The target is a DUF2185 domain-containing protein from Silvimonas.

Target sequence: MASSENQNNEQLDAKYSAHCIVSNRVLKDGARVGFLYREAADRDDDSGWCITAGDESQDYMDDVTNVSYVTLSAVLKCDSTIMNLLDSEVGAEYVRVGSSALFVRA

Starting nanobody, numbered sequentially: QVKLQQSGGGLVQPGGSLRLSCAASESILGTHILGWYRQAPGNQRELVATILPSGKKAYADSVKGRFTISRDNAKNTVYLQMNNLEPGDTAVYYCNLRNPRKGLFGSPYWGQGTQVTVSS

The two are predicted to dock like this:
Amino acid sequence: MASSENQNNEQLDAKYSAHCIVSNRVLKDGARVGFLYREAADRDDDSGWCITAGDESQDYMDDVTNVSYVTLSAVLKCDSTIMNLLDSEVGAEYVRVGSSALFVRA
Amino acid sequence: QVKLQQSGGGLVQPGGSLRLSCAASESILGTHILGWYRQAPGNQRELVATILPSGKKAYADSVKGRFTISRDNAKNTVYLQMNNLEPGDTAVYYCNLRNPRKGLFGSPYWGQGTQVTVSS
């Protein structure tokens, strides 16, 4: 019998199966998402989302080992506060203001 | 390469005021998301004030009504006016410029940081 958490994860996996580029600050280091934007997708499995903690230096971002290509559901398990933003059109960009779930559209 | 030179900061008593400045080496303020972040030890750096490319301003709830971000395009400078400072405002403050249409993750530029300490 699946728990409520397992059912929620299965629903997230099904709904948010497209992939994104994400900073390992978010995926691996436990940072909250601070800046994200959507580009045109290059391939069928790509949502076009690029997702960051917003605190990364340029040197950090220049190292490809600091970035991962994962499902949106994997990112949502790290930080669910971006969920309502993910339906936005290509060209959308958001910045978190403060430490709460407040994002402003840039 | 854009360089950001910060000035201001220091030690101030609760209720006091400080003004931070961030001078950019190039005329790019009109095309970038402009921001002031702060970071206390053990915490993730957080954006407390921003001017969006549209000209709209936004503030973290913890600083609304006390902090004001502004810019002077002629001087290529972004400011943070901090009034009615509280001990919880103690942090290193960083200015940031970001253009999401340039480079991976918007090619962020960071100032060097300046310490603000609010203590009696």

All structures and outcomes here come from computation, and none from measurement.

The first step is L52F/Y59R/P108L, and the predicted call is no difference. In the binder's CDR2, F52 keeps leucine's contacts with target V104 and A106 and also reaches V95, while position 59 stays peripheral. In CDR3, L108 trades target M61 for S57 and Q58. The rearrangement brings no net gain, and the starting design remains the parent sequence.

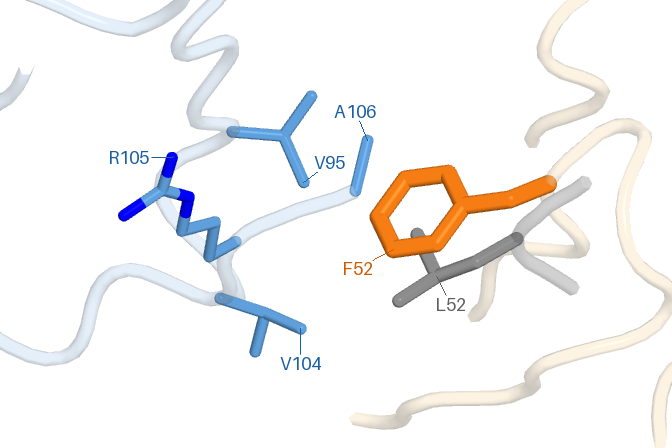
L52F beside target V95, V104 and A106, with the old side chain gray, the new one orange and target residues blue. Dashes in these pictures mark polar contacts in a single prediction; only those that persist from model to model count as bonds in the text.

With R98E/F105A/P108F, predicted binding goes down sharply, and the binder can no longer be placed reliably. In the parent sequence, R98 lies against target F35 and hydrogen-bonds to the backbone of target G54, while F105 fills a largely hydrophobic patch of target I21, C50, T52, M61 and V67. Reversing the charge or removing the ring could each be costly, but neither is separated from P108F.

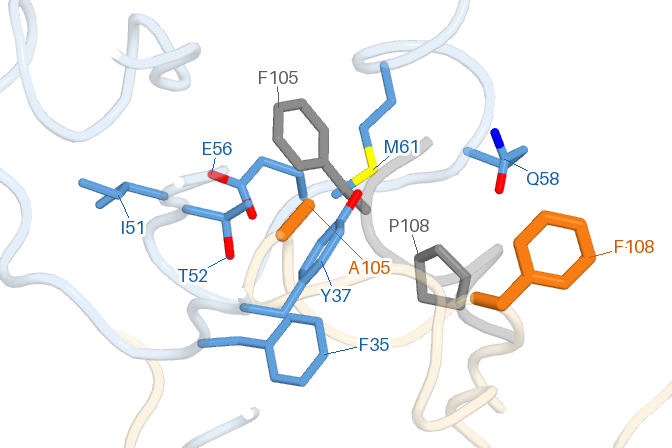
F105A and P108F laid onto the earlier design's pose, near target Y37, T52, Q58 and M61.

With F105V in place, the binder is predicted to underperform the parent sequence. Valine keeps the backbone hydrogen bond to target Y37 and still meets target T52 and M61, but loses I21, C50 and V67. This short, branched side chain probably cannot reach far enough across the patch.

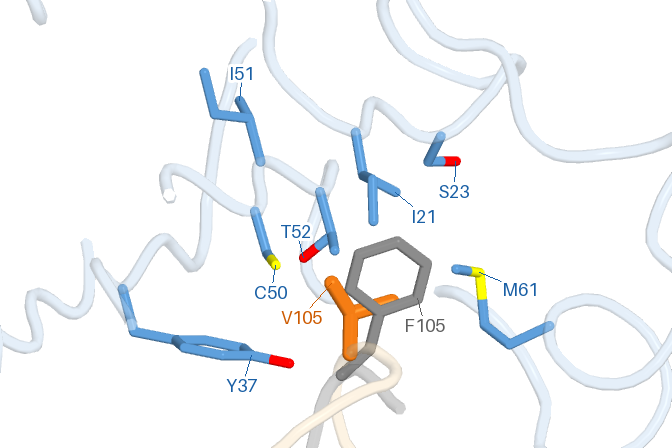
F105V among target I21, Y37, C50, T52 and M61.

If Y59F/R98Q is introduced, binding is expected to weaken greatly. No dependable bound arrangement emerges, so the new contacts are unknown. Binder Y59 only grazes target V97 and L102, which makes R98, with its hold on target F35 and G54, the likelier suspect, though this step does not isolate it.

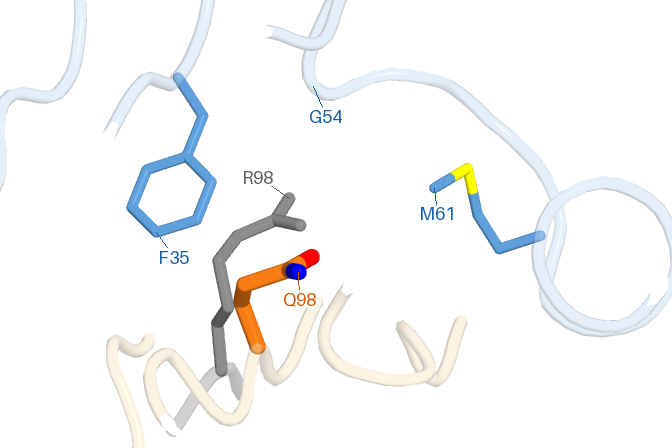
R98Q near target F35, G54 and M61.

With P53R applied, modelled binding is enhanced. The CDR2 proline has no lasting contact with the target, whereas arginine forms a salt bridge with E93 on a target strand. A long, positive side chain appears to put an idle position to use. The edit is carried forward into the parent sequence.

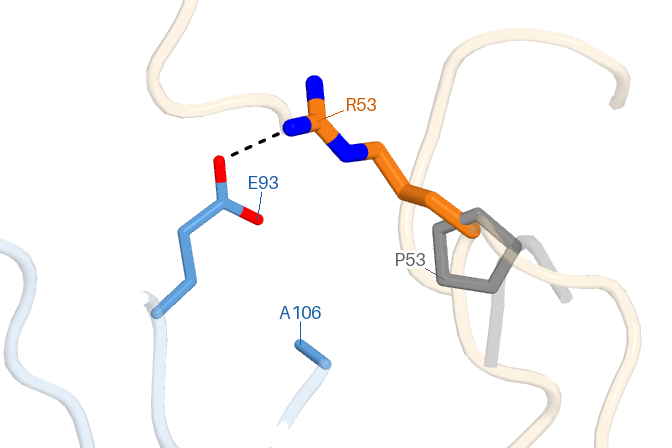
P53R with target E93 and A106.

Introduce P100K/P108N and the prediction is an improvement in binding. Binder K100 gives up proline's contact with target F35, stays against Y37 and E93, and adds a salt bridge to target E39. Binder N108 still touches target M61 and now hydrogen-bonds to the backbones of target G54 and E56 and, through its own backbone, to Q58. Binder F105 loses its hydrogen bond to target Y37. Both edits supply donors that proline lacks, so either may be responsible, and both join the parent sequence.

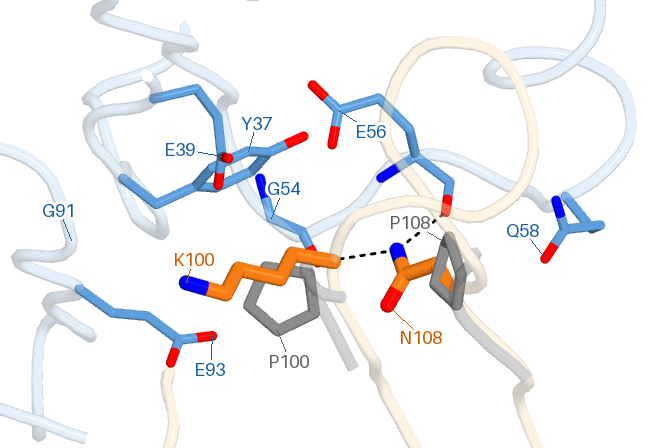
P108N and P100K with target Y37, E39, G54, E56, Q58 and E93.

For A58L/R101Y/L104Y, the computed call is far worse. Binder L58 meets target V104 just as alanine does, Y101 only skims the surface, and Y104 finds target V64 and V67. Elsewhere, binder L52 and R53 lose contact with target V104 and A106 respectively, and N108 loses its bond to target G54. The added bulk may unseat both loops, and the edits are dropped.

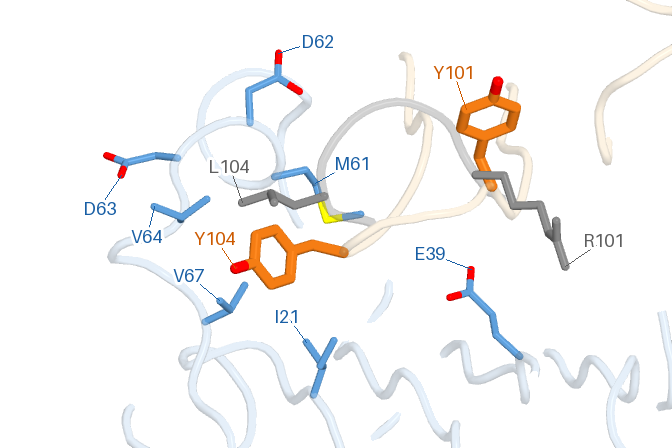
L104Y and R101Y near target E39, D62, V64 and V67.

Under L52F/R101L, predicted binding goes down. Binder F52 again adds target V95, but binder I33 and R53 both lose target A106. Position 101 makes only faint contact before and after. L52F has now appeared in a neutral step and an unfavorable one, so its wider reach shows no evident benefit, although the loss here could belong to R101L.

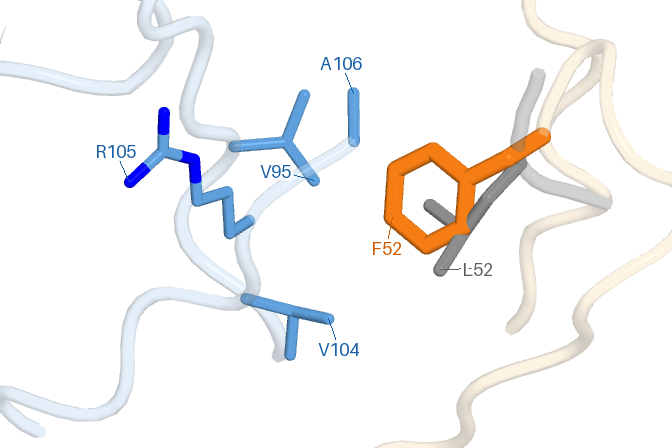
L52F against target V95, V104, R105 and A106.

With S54G/F105L/G106P in place, the binder is predicted to outperform the parent sequence. Binder L105 covers less than phenylalanine but retains target S23, M61 and V67. Binder G106 offers only a backbone hydrogen bond to target Q58, whereas P106 rests against target F35, Y37, T52 and M61. Leucine and proline seem to share the hydrophobic surface, and proline may also stiffen the loop. Binder position 54 has no steady contact either way. All three edits enter the parent sequence, their separate contributions unknown.

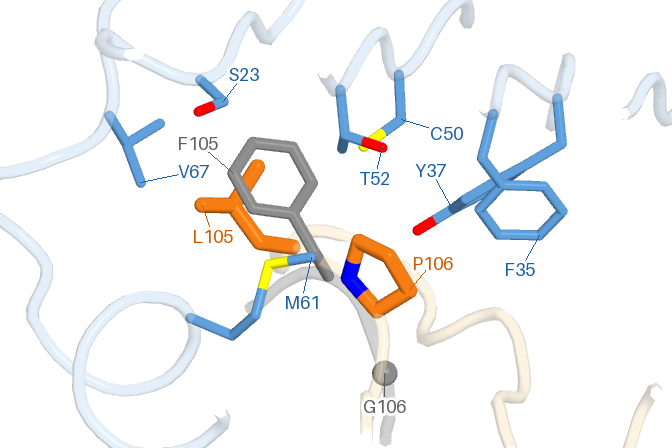
F105L and G106P with target S23, F35, Y37, T52, M61 and V67.

If R53L/R98W/P106S is introduced, binding is expected to weaken substantially. Binder L53 cannot keep the salt bridge to target E93, and W98 stays on target F35 without bonding to G54. Small, polar S106 gives up nearly all of proline's packing. Binder K100 picks up target E93, apparently too little compensation, and the parent sequence stands.

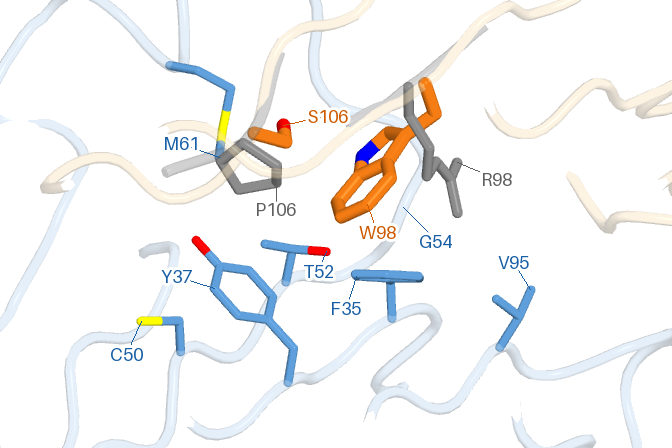
P106S and R98W near target F35, Y37, T52, G54 and M61.

With R53N/K100R/L105R applied, modelled binding is greatly reduced. Binder N53 loses target E93, and R100 pairs with that glutamate in place of target E39. Binder R105 leaves target S23, M61 and V67 for a salt bridge with D62. The new ion pairs plausibly fail to repay the loss of the old ones and of leucine's hydrophobic cover.

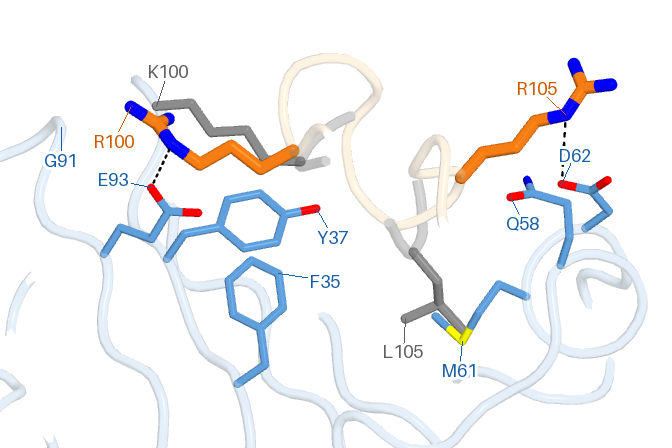
L105R and K100R with target Y37, M61, D62 and E93.

Introduce R98S and there is essentially no shift in predicted binding. Serine scarcely reaches target F35 and lacks arginine's hydrogen bond to the backbone of target G54. Those contacts are therefore dispensable in this background, perhaps because binder P106 and N108 now engage the same target residues. The parent sequence keeps R98.

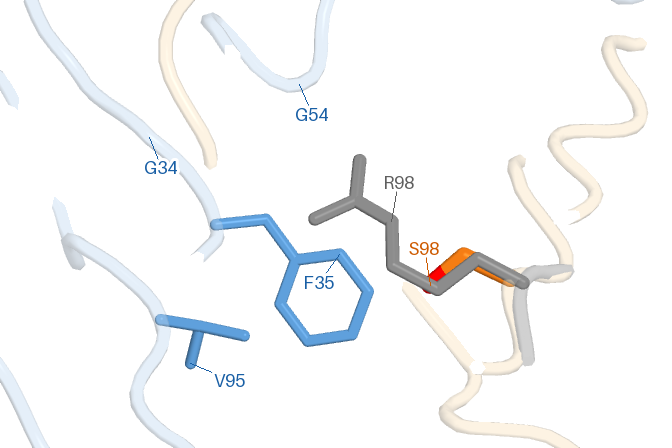
R98S beside target F35 and G54.

For R53Y/R101Y, the predicted call is far worse. Binder Y53 still meets target E93 and A106, but a hydrogen bond replaces the salt bridge. Binder R101, once marginal, is well engaged in the current parent sequence: it hydrogen-bonds to target Y37 and the M61 backbone and forms a salt bridge with target D62. Y101 keeps none of these, and binder L105 slips off target S23 and V67. Losing positive charge opposite acidic residues is a reasonable explanation at either site.

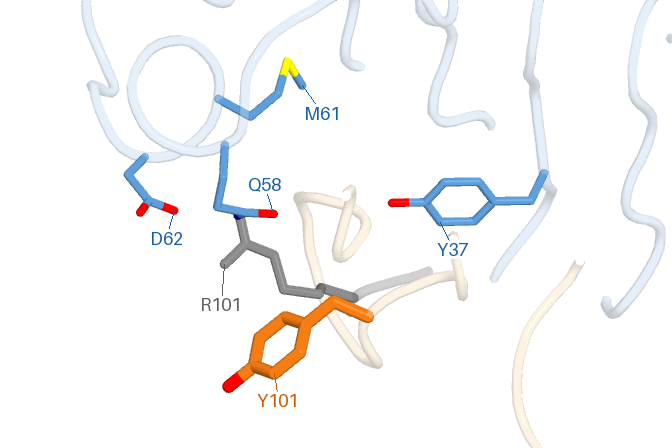
R101Y near target Y37, M61 and D62.

With I33T/Y59K/K102Y, computed binding goes down. In CDR1, I33 lies against target F35 and A106, whereas the smaller, more polar threonine merely brushes target E93. Binder position 59 remains peripheral. Binder Y102 gains contact with target E39 and a hydrogen bond to D42, so the lost nonpolar packing may outweigh a gain at the rim.

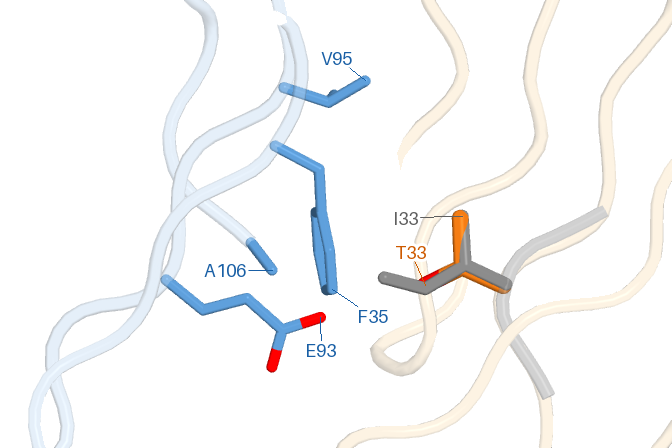
I33T with target F35, E93 and A106.

With R98F/P106W in place, the binder is predicted to fall far below the parent sequence. Binder F98 keeps target F35 but not the bond to G54. Binder W106 contacts target Y37, T52, Q58 and M61, yet its neighbors shift: R101 loses its salt bridge to target D62, L104 its backbone bond to target Y37, and L105 its contact with target S23. Tryptophan may distort a loop that compact proline supports, although F98 could contribute.

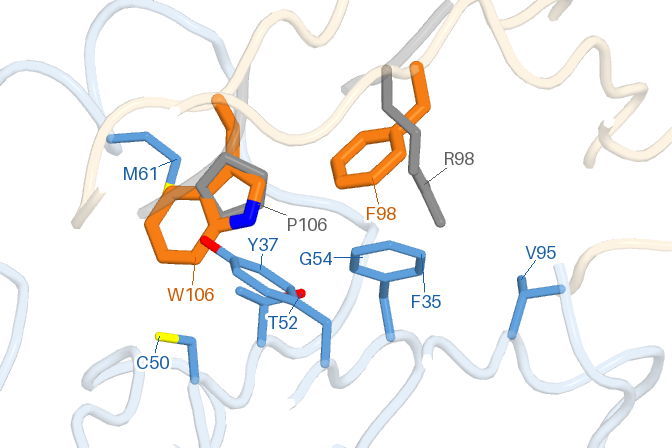
P106W and R98F among target F35, Y37, T52, G54 and M61.

If S107T is introduced, binding is expected to stay about the same. Serine and threonine alike make only glancing contact with target Q58, so the extra methyl group seems to have little to act on. The parent sequence retains S107.

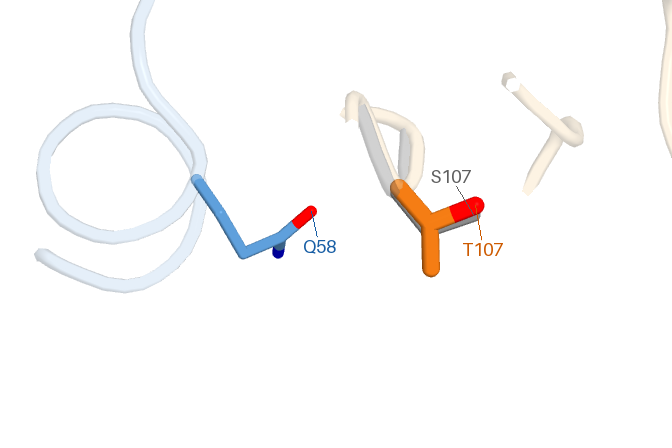
S107T beside target Q58.

With I33S/R53S/R98Q applied, predicted binding is reduced. Binder S33 loses target F35 and A106, S53 holds target E93 by a hydrogen bond in place of a salt bridge, and Q98 keeps only target F35. The binder's framework Q44 also releases target A31 and R32. New salt bridges from binder K100 and K102 to target E93 and D42 apparently do not make up the difference, and the edits are dropped.

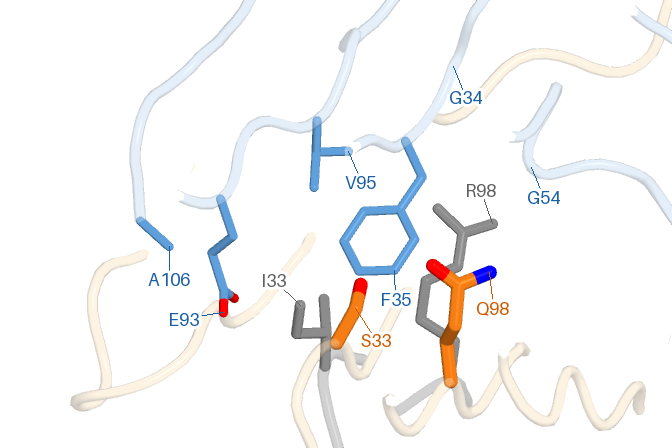
R98Q and I33S near target F35, G54, E93 and A106.

The best design carries P53R/S54G/P100K/F105L/G106P/P108N. It is predicted to bind far better than the starting nanobody, and its interface is modelled with confidence.

Final sequence: QVKLQQSGGGLVQPGGSLRLSCAASESILGTHILGWYRQAPGNQRELVATILRGGKKAYADSVKGRFTISRDNAKNTVYLQMNNLEPGDTAVYYCNLRNKRKGLLPSNYWGQGTQVTVSS

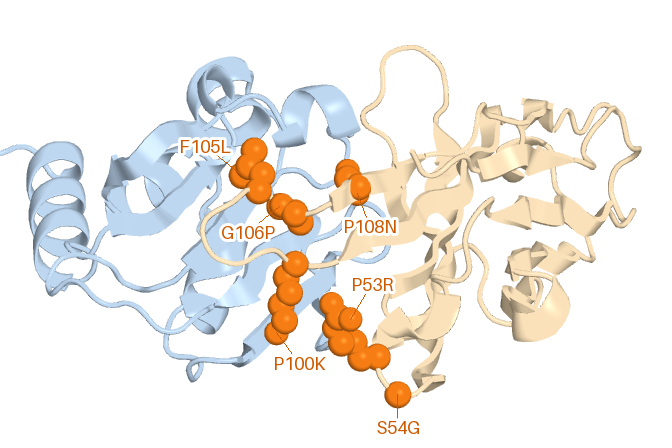
The whole final complex, with the target pale blue, the binder pale orange and side chains that differ from the start as orange spheres.

The predictions favor a binder whose CDR3 covers the target surface around F35, Y37, T52, M61 and V67 with well-fitted nonpolar side chains. Binder position 105 suits phenylalanine, or leucine when proline follows at 106. Valine at 105 falls short of phenylalanine, and combinations with alanine or arginine there, or serine or tryptophan at 106, fare far worse.

Around this core, the models favor positive charge facing acidic residues: binder R53 with target E93, K100 with target E39, and R101 with target D62. Of these, only R53 is supported by an isolated edit. Binder N108 supplies hydrogen bonds to exposed target backbone, and nonpolar I33, L52 and A58 together cover target F35, V104 and A106. The binder's framework residues 44 to 47 and W110 also make contact but are untested.

Binder position 107 tolerates threonine, and 98 tolerates serine once CDR3 is remodelled, although combinations with aromatics, glutamine or glutamate at 98 all lose ground. The predictions argue against small polar residues at 33, against removing the charges at 53 and 101, and against added bulk that wins a local contact while displacing its neighbors.